# Fitting a helical minibinder to phosphoglucomutase

A lone tryptophan sits among the strands of this target, on a surface that mixes tyrosines with charged side chains and continues onto a neighboring helix. The protein is a Bacillaceae phosphoglucomutase (alpha-D-glucose-1,6-bisphosphate-dependent), possibly just one domain of it.

Target sequence: MYEGLLEIFEKYGYYRESLRSLTLKGKDGAEQIANILAAFRKEPPKEIAGVEVVAIEDYLISKRTIVATGEEQTIDLPRSNVLKYHLANGSWFCLRPSGTEPKAKFYFGVRGTSLQESEELVAALENAVMAIVHQIVNV

The binder has 67 residues, arranged as two helices joined by a loop.

Starting binder: SRAEIERQIERTVNRFFREAARMAERDILRDGSDEGWRRHMRRLERAFQRMVRRLIELLEMLDALDQ

Modelled complex:
């Protein structure tokens, strides 16, 4: 990577995305997946990994909520059972049910000031979200 | 001028971040499958490479101004 490119990335950031999947086997798995989305929808955490949640987008009802003011905005995208959380540091996380199995997918996006910071940010975000999820489903 | 090239660098990077955000939203909404995610990551990589190629061109233009 050229020295000039490194200076640009140090100034504007290093973007990174990741995916985590959770499959809940057993007779209650589908209900547990629904409980995860219901919990994030009804009782949204105020912070994740020590970072404040600033906006929540619910694509099932096409609503974006600004947490600090309670302001609601309409989302002009196709409806889907998807939630997206925007964090104060520019990170986001997104969750949805997936497939015919009782499975949920968790998508993460971060922008760190270095490659190492981006790796640390994404890992911290993943761990914090999955800890919340496991508390909801006791797994 | 240097200032114009530096503004183009900023615009190029900001375009990539906007593209990445739009791709993630649309791809996650449309297709929650593992193959859907792999396609998304390939598109993101291609968009990143387009940005890098453009940034290299702009950096070469800055070098030419310094000669």
């Amino acid at each position: 990577m050229y020295e000039g490119l490194l200076e640009i990335f140090e100034k504007y950031g290093y973007y990174r995305e990741s995916l985590r999947s959770l499959t809940l086997k057993g007779k209650d798995g589908a209900e547990q997946i629904a409980n995860i989305l219901a919990a994030f929808r009804k009782e949204p955490p105020k912070e994740i990994a020590g970072v404040e949640v600033v906006a929540i987008e619910d694509y099932l009802i096409s609503k974006r909520t600004i947490v600090a003011t309670g302001e609601e905005q309409t989302i002009d995208l196709p409806r889907s059972n998807v939630l997206k959380y925007h964090l104060a540091n520019g990170s986001w996380f997104c969750l949805r049910p997936s497939g015919t199995e009782p499975k949920a997918k968790f998508y993460f996006g971060v922008r760190g000031t270095s490659l190492q910071e981006s790796e640390e940010l994404v890992a911290a975000l993943e761990n914090a979200v999955m800890a919340i999820v496991h508390q909801i489903v006791n797994v | 001028s240097r200032a114009e090239i530096e503004r183009q660098i900023e615009r190029t990077v900001n375009r990539f971040f906007r593209e990445a955000a739009r791709m993630a939203e649309r791809d996650i909404l449309r297709d929650g499958s593992d193959e859907g995610w792999r396609r998304h990551m390939r598109r993101l990589e291609r968009a990143f490479q387009r940005m890098v190629r453009r940034l290299i061109e702009l950096l070469e233009m800055l070098d030419a101004l310094d000669q």

Every structure here, and every gain, loss or tie, is a computational estimate rather than a measurement. Each step mutates the binder and is compared with the baseline, the best design up to that point.

## Step 1

Does E10A/V13A/L59Y do anything to predicted binding? Yes, it weakens it greatly. In the binder's second helix, L59 lies against target G4, L5 and I8, whereas tyrosine keeps only G4. Both alanines in the first helix still reach target Y12, though with less side chain to offer. Poorer nonpolar coverage of the target helix is a plausible cause, but the mutations cannot be judged separately.

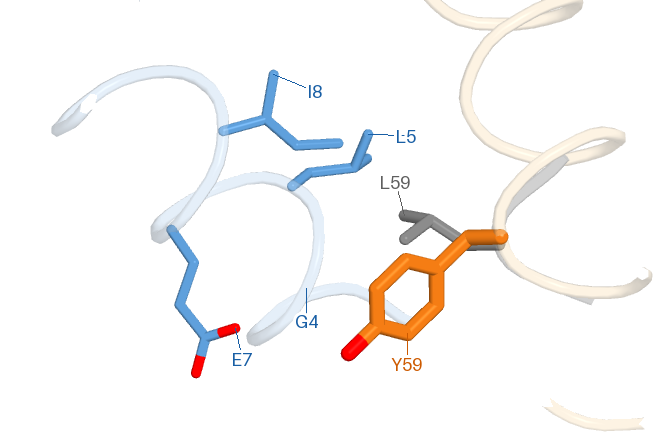
L59Y beside target G4, L5, E7 and I8, with the old side chain gray, the new one orange and the target's residues blue. Here and below, any dashes link polar atoms that lie close in one sampled model; some don't hold up in repeat predictions, and the text doesn't count them.

## Step 2

Does A24S/E25Q/D27F show enhanced predicted affinity over the baseline? Yes, and it becomes the new baseline. All three positions are in the first helix. Serine keeps the alanine's contact with target W92 and adds a hydrogen bond to target E17. Glutamine gives up a salt bridge with target K84 but escapes the like charge of E57, hydrogen-bonds to Y59 and touches L77. F27 meets target Y107, where aspartate had no steady partner.

Nearby, the backbones of binder D31 and G32 gain hydrogen bonds to target R96 and Y107. Aromatic contact, new hydrogen bonds and reduced repulsion may all contribute.

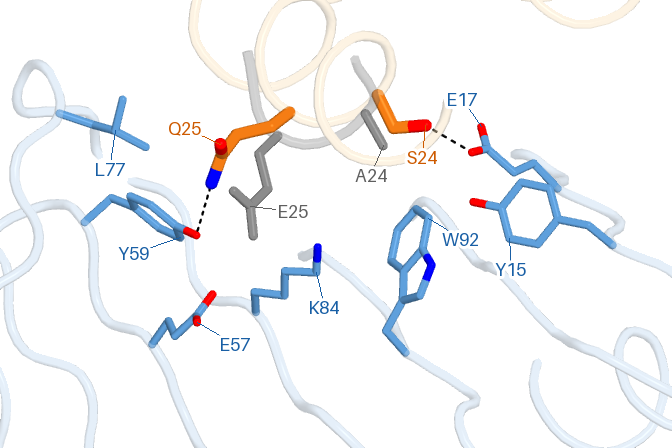
E25Q and A24S with target Y15, E17, E57, Y59, L77, K84 and W92.

## Step 3

Is I9M/L44E/L55F expected to weaken or strengthen binding? It weakens it severely, and the variant cannot be placed reliably on the target. In the baseline, binder I9 and L55 cover target I8, with L55 also reaching L5, while binder L44 rests on target Y15 and E17. Glutamate at 44 would bring like charges together, and the other replacements may fit poorly, but without a dependable structure these remain guesses.

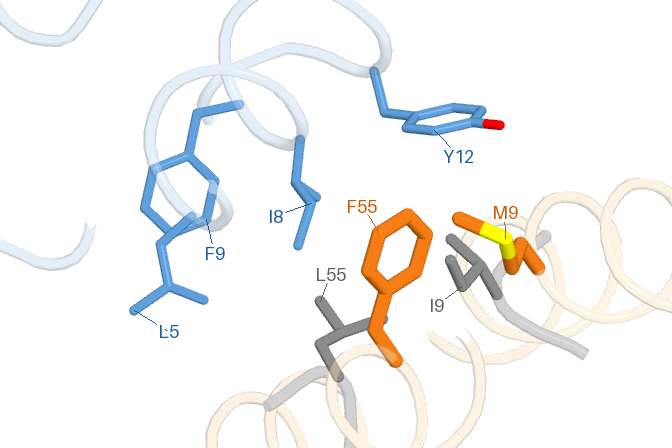
L55F and I9M with target L5, I8, F9 and Y12.

## Step 4

Is E4A harmful or helpful to the modelled complex? Neither; it is roughly neutral. Near the start of the first helix, neither glutamate nor alanine holds a lasting contact with the target, so the lost charge seems unimportant. The baseline stays.

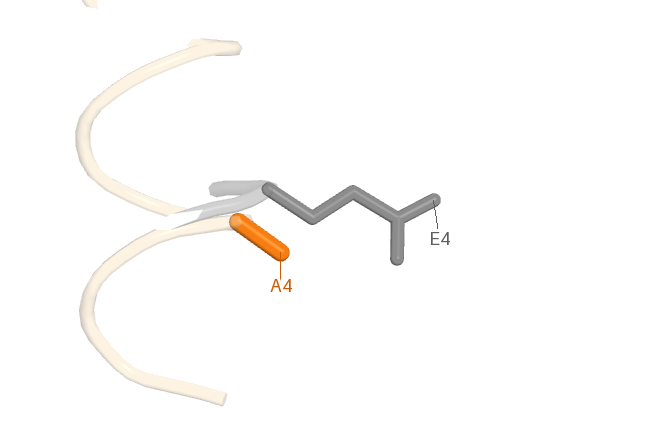
E4A, with no target residue close enough to be drawn.

## Step 5

Should E60L be a priority when choosing binders to make? There is no particular reason, as predicted binding is about unchanged. Late in the second helix, glutamate and leucine both touch target M1. A greasier partner for that terminal methionine apparently adds little, and E60 stays.

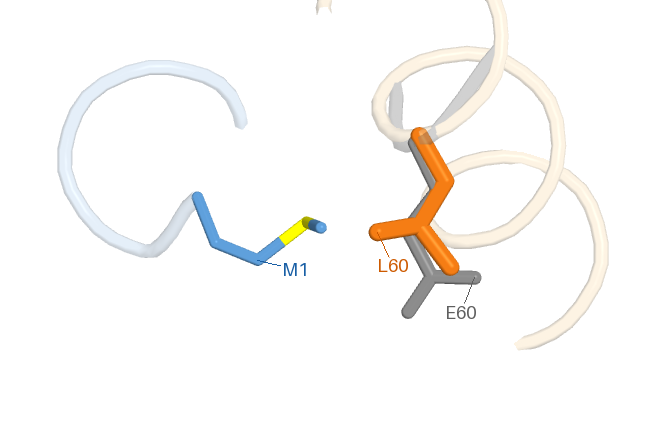
E60L beside target M1.

## Step 6

Does L29F/W37Y/M41I affect predicted binding at all? Not really, and it is not carried forward. F29 keeps the leucine's contacts with target Y59 and V82 and adds S80. Y37 retains target S18, L19 and Y107 and hydrogen-bonds to the L19 backbone, but loses the tryptophan's contact with E17. I41 only grazes that glutamate, which methionine reaches. Gains and losses may cancel, so no single mutation is shown to be neutral.

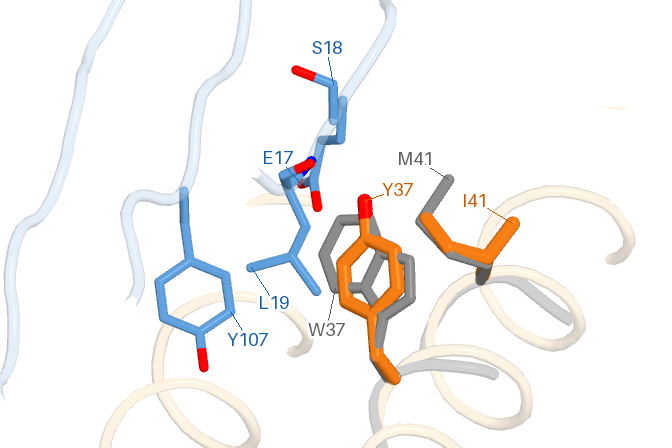
W37Y and M41I with target E17, S18, L19 and Y107.

## Step 7

Does E10M/L29P/F48V improve on the baseline's computed affinity? No, it is greatly diminished, and no trustworthy bound arrangement emerges. In the baseline, binder E10 touches target Y12, L29 touches Y59 and V82, and F48 touches F9. Proline lacks the backbone NH that a helix needs, and valine is much shorter than phenylalanine. Either could be damaging, and a role for E10M cannot be excluded.

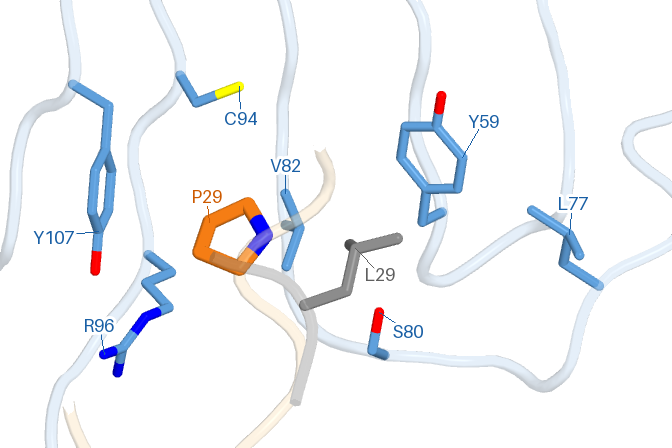
L29P with target Y59, L77, S80, V82, C94, R96 and Y107.

## Step 8

Does D34W weaken or strengthen modelled binding? Neither; it holds steady. At the start of the second helix, aspartate forms a salt bridge with target K105. Tryptophan instead lies against target L19, S21 and K105 and hydrogen-bonds to S21, while the binder's G32 backbone loses its bond to K105. The broad ring seems to repay the lost polar interactions and no more, so D34 stays.

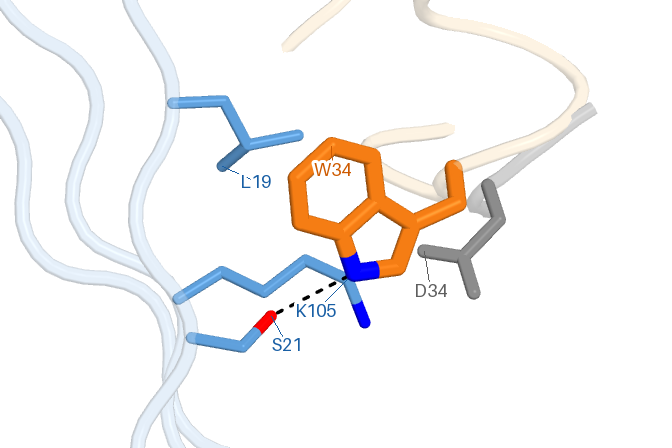
D34W with target L19, S21 and K105.

## Step 9

Is F17L predicted to harm or help the complex? It helps, and joins the baseline. Midway along the first helix, phenylalanine touches target Y12, Y15 and R111. Leucine lets go of Y12 but keeps the others, and binder F48 gains contact with target Y14. The smaller nonpolar side chain may let the helices settle more comfortably, although the contacts alone do not establish why.

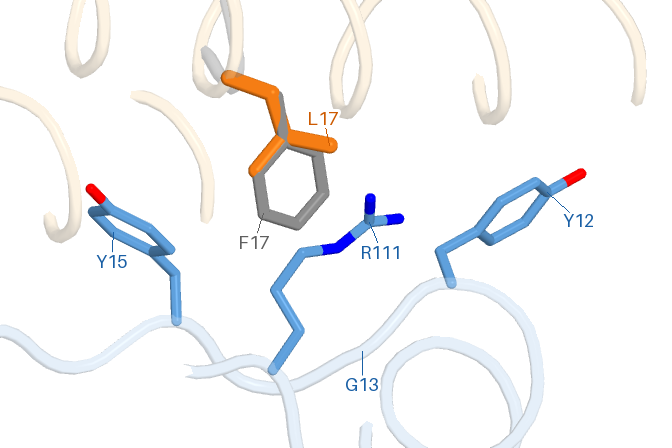
F17L with target Y12, G13, Y15 and R111.

## Step 10

Does I9F/I28V/I56F deserve priority? No, predicted binding falls sharply. Binder I28 nestles among target V82, W92, C94 and Y107. Valine, one carbon shorter, loses W92, though the backbone hydrogen bond to target R96 survives. F56 keeps target L5 but loses M1, and F9 in the binder still meets target I8. An underfilled pocket, awkwardly bulky rings, or both could be responsible.

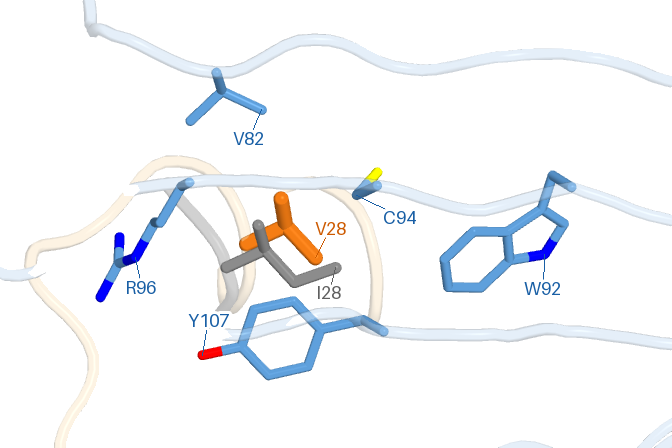
I28V with target V82, W92, C94, R96 and Y107.

## Step 11

Does Q25R make any difference to computed binding? Yes, it weakens it. Glutamine and arginine both touch target L77, so the contacts do not explain the drop. One possibility is that a positive charge sits poorly near target K84, the salt-bridge partner of the original E25.

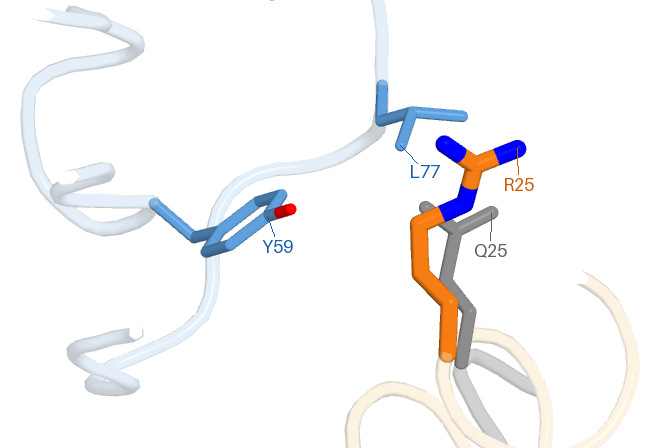
Q25R with target Y59 and L77.

## Step 12

Does A20R enhance predicted affinity over the baseline? No, it diminishes it greatly. In the first helix, alanine sits against target Y15. Arginine keeps that contact and adds a salt bridge with target E17, yet binder E10, F16 and L17 lose target Y12, Y15 and R111, respectively. The long side chain probably props the helix away from the surface, at a cost the salt bridge cannot cover.

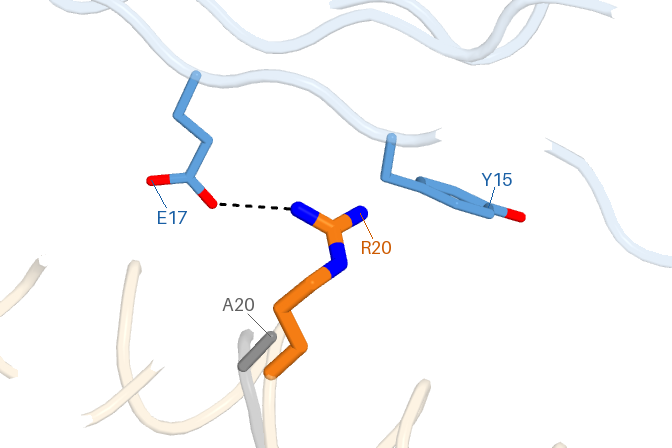
A20R with target Y15 and E17.

## Step 13

Does N14R weaken or strengthen predicted binding? Neither, and the baseline stands. This first-helix position has no steady target partner as asparagine or arginine, so the added length and charge seem to go unused.

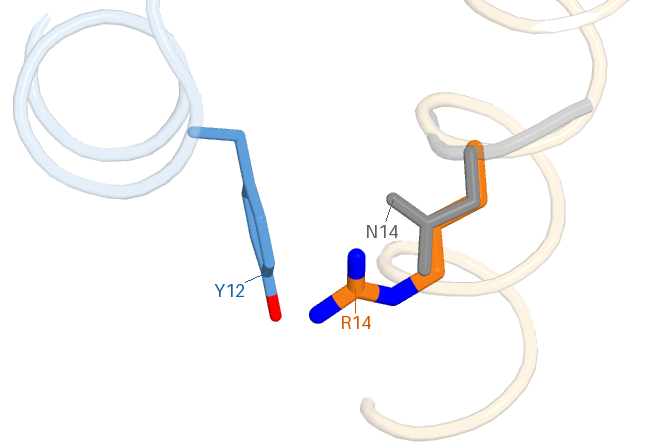
N14R with target Y12.

## Step 14

Is D34L harmful or helpful in the computed complex? Harmful. The salt bridge with target K105 disappears, as does the binder's G32 backbone bond to that lysine, and leucine only brushes target L19 and K105. Tryptophan gives up the same bonds in step 8 but supplies a broad surface and a hydrogen bond. Leucine apparently offers too little in exchange, despite some new contacts elsewhere.

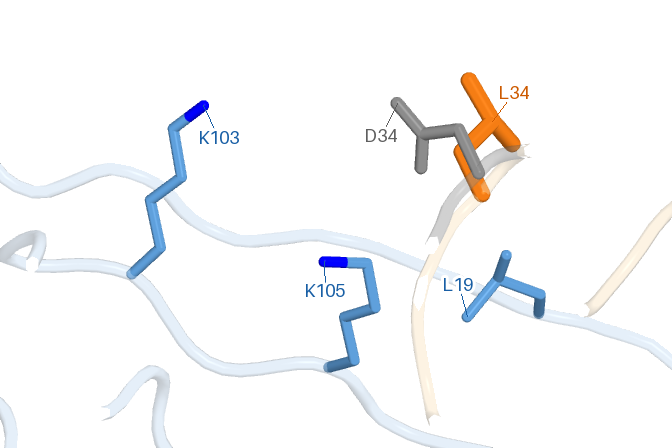
D34L with target L19, K103 and K105.

## Step 15

Should A20M move up the list of binders to make? No, expected binding drops steeply. Methionine touches target Y15 as alanine does, but binder E10, F16 and L17 lose the same partners as in step 12. Since charged and uncharged replacements cause matching losses, size is the likely problem.

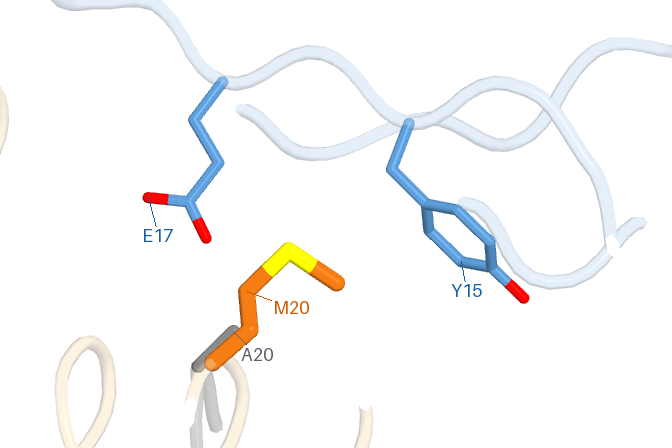
A20M with target Y15 and E17.

## Step 16

Does F27L/D31R/M41L do anything to modelled binding? Yes, it weakens it greatly. L27 loses the ring's contact with target Y107. R31 brings a positive charge beside target R96, and the backbone hydrogen bond to that residue is lost. L41 scarcely reaches target E17, and binder S24 and Q25 slip off target W92 and L77. Repulsion and lost aromatic contact are both plausible causes, but neither is tested alone.

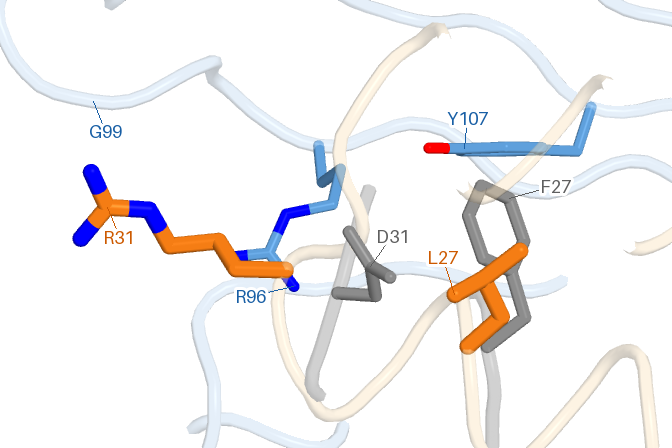
D31R and F27L with target R96, G99 and Y107.

## Step 17

Is L59P predicted to bind more tightly than the baseline? No, far more weakly. Leucine covers target M1, G4, L5 and I8, while proline has no lasting contact. Binder E60 also loses target M1, and binder M61 now meets target I8, suggesting a distorted helix end. Both this proline and the tyrosine in step 1 lose L5 and I8, which hints that those contacts matter.

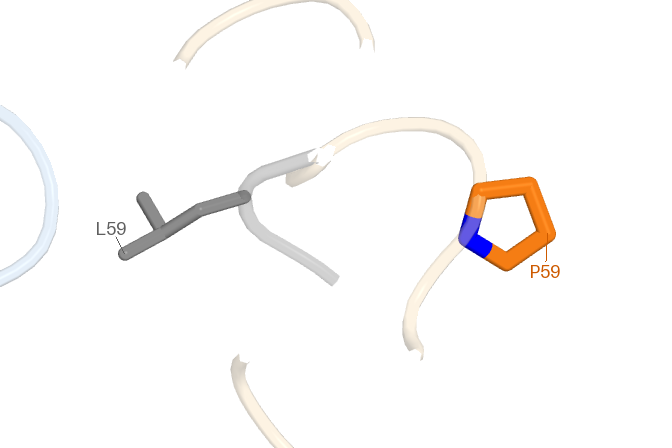
L59P, with the old binder laid onto the new pose and no target residue close enough to be drawn.

## Step 18

Does F27I/L44Y/I56V weaken or strengthen computed binding? It weakens it by a wide margin. I27 only skims target R96 and Y107, where phenylalanine rests against Y107. Y44 trades the leucine's close fit on target Y15 and E17 for a hydrogen bond to the Y15 backbone. V56 keeps target M1 but loses L5. Binder F16, L17 and S24 also lose contacts, suggesting a generally looser fit that cannot be assigned to one mutation.

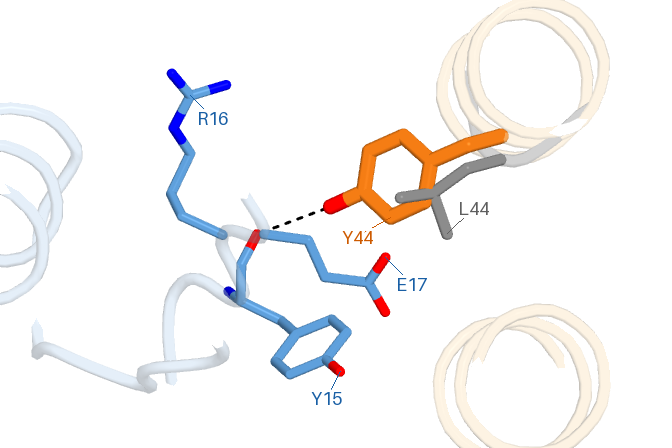
L44Y with target Y15, R16 and E17.

## Step 19

Is E60T expected to harm or help the complex? Neither, so E60 remains. Threonine has only a glancing contact with target M1, which glutamate reaches. Together with step 5, this suggests that the interface depends little on this side chain.

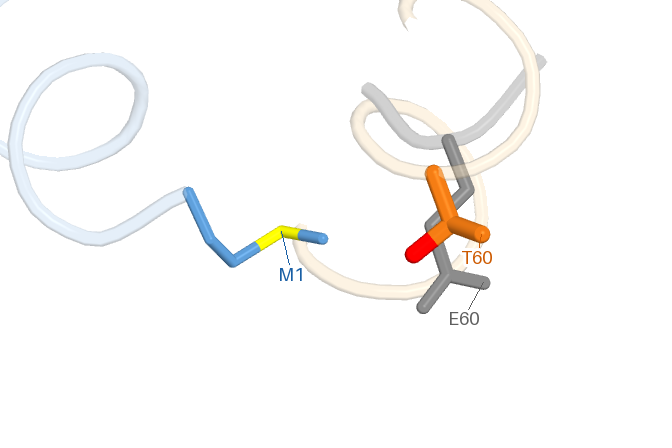
E60T beside target M1.

## What this target wants from a binder

The best design carries A24S/E25Q/D27F from step 2 and F17L from step 9. It is predicted to bind far better than the starting design, with a confidently modelled interface.

Final binder: SRAEIERQIERTVNRFLREAARMSQRFILRDGSDEGWRRHMRRLERAFQRMVRRLIELLEMLDALDQ

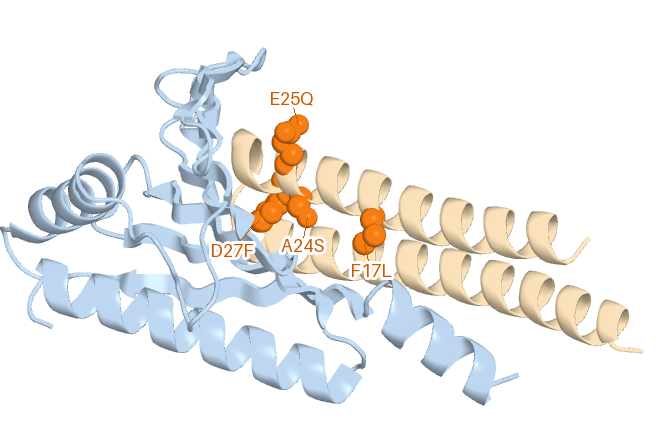
The whole final complex, with the target pale blue, the binder pale orange and side chains that differ from the start as orange spheres.

Around target Y15, the predictions favor a close approach. Binder position 20 should stay small, since arginine and methionine both appear to displace the helix, and position 17 prefers leucine to phenylalanine. Binder F16 and L44 complete this patch.

Across the target's strands, they favor the combination of a small hydrogen-bonding S24, a neutral Q25 and an aromatic F27 against target Y107. Binder I28 fills the space beside target W92, with L29 and W37 covering neighboring surface. Near target R96 and K105, the favored design keeps D31, G32 and D34. Tryptophan can substitute at 34, whereas leucine falls short.

Along the target's first helix, the predictions favor the existing nonpolar set of binder I9, F48, L55, I56 and L59. Only position 59 is tested alone, so the individual needs of the others are less certain. Binder positions 4, 14 and 60 tolerate the substitutions tried.

The predictions argue against bulk at binder position 20, arginine at 25 and proline at 59. On the weaker evidence of combined mutations, they also disfavor losing the ring at 27, shortening 28, placing proline at 29, replacing L44 with glutamate or tyrosine, and putting a positive charge at 31 beside target R96.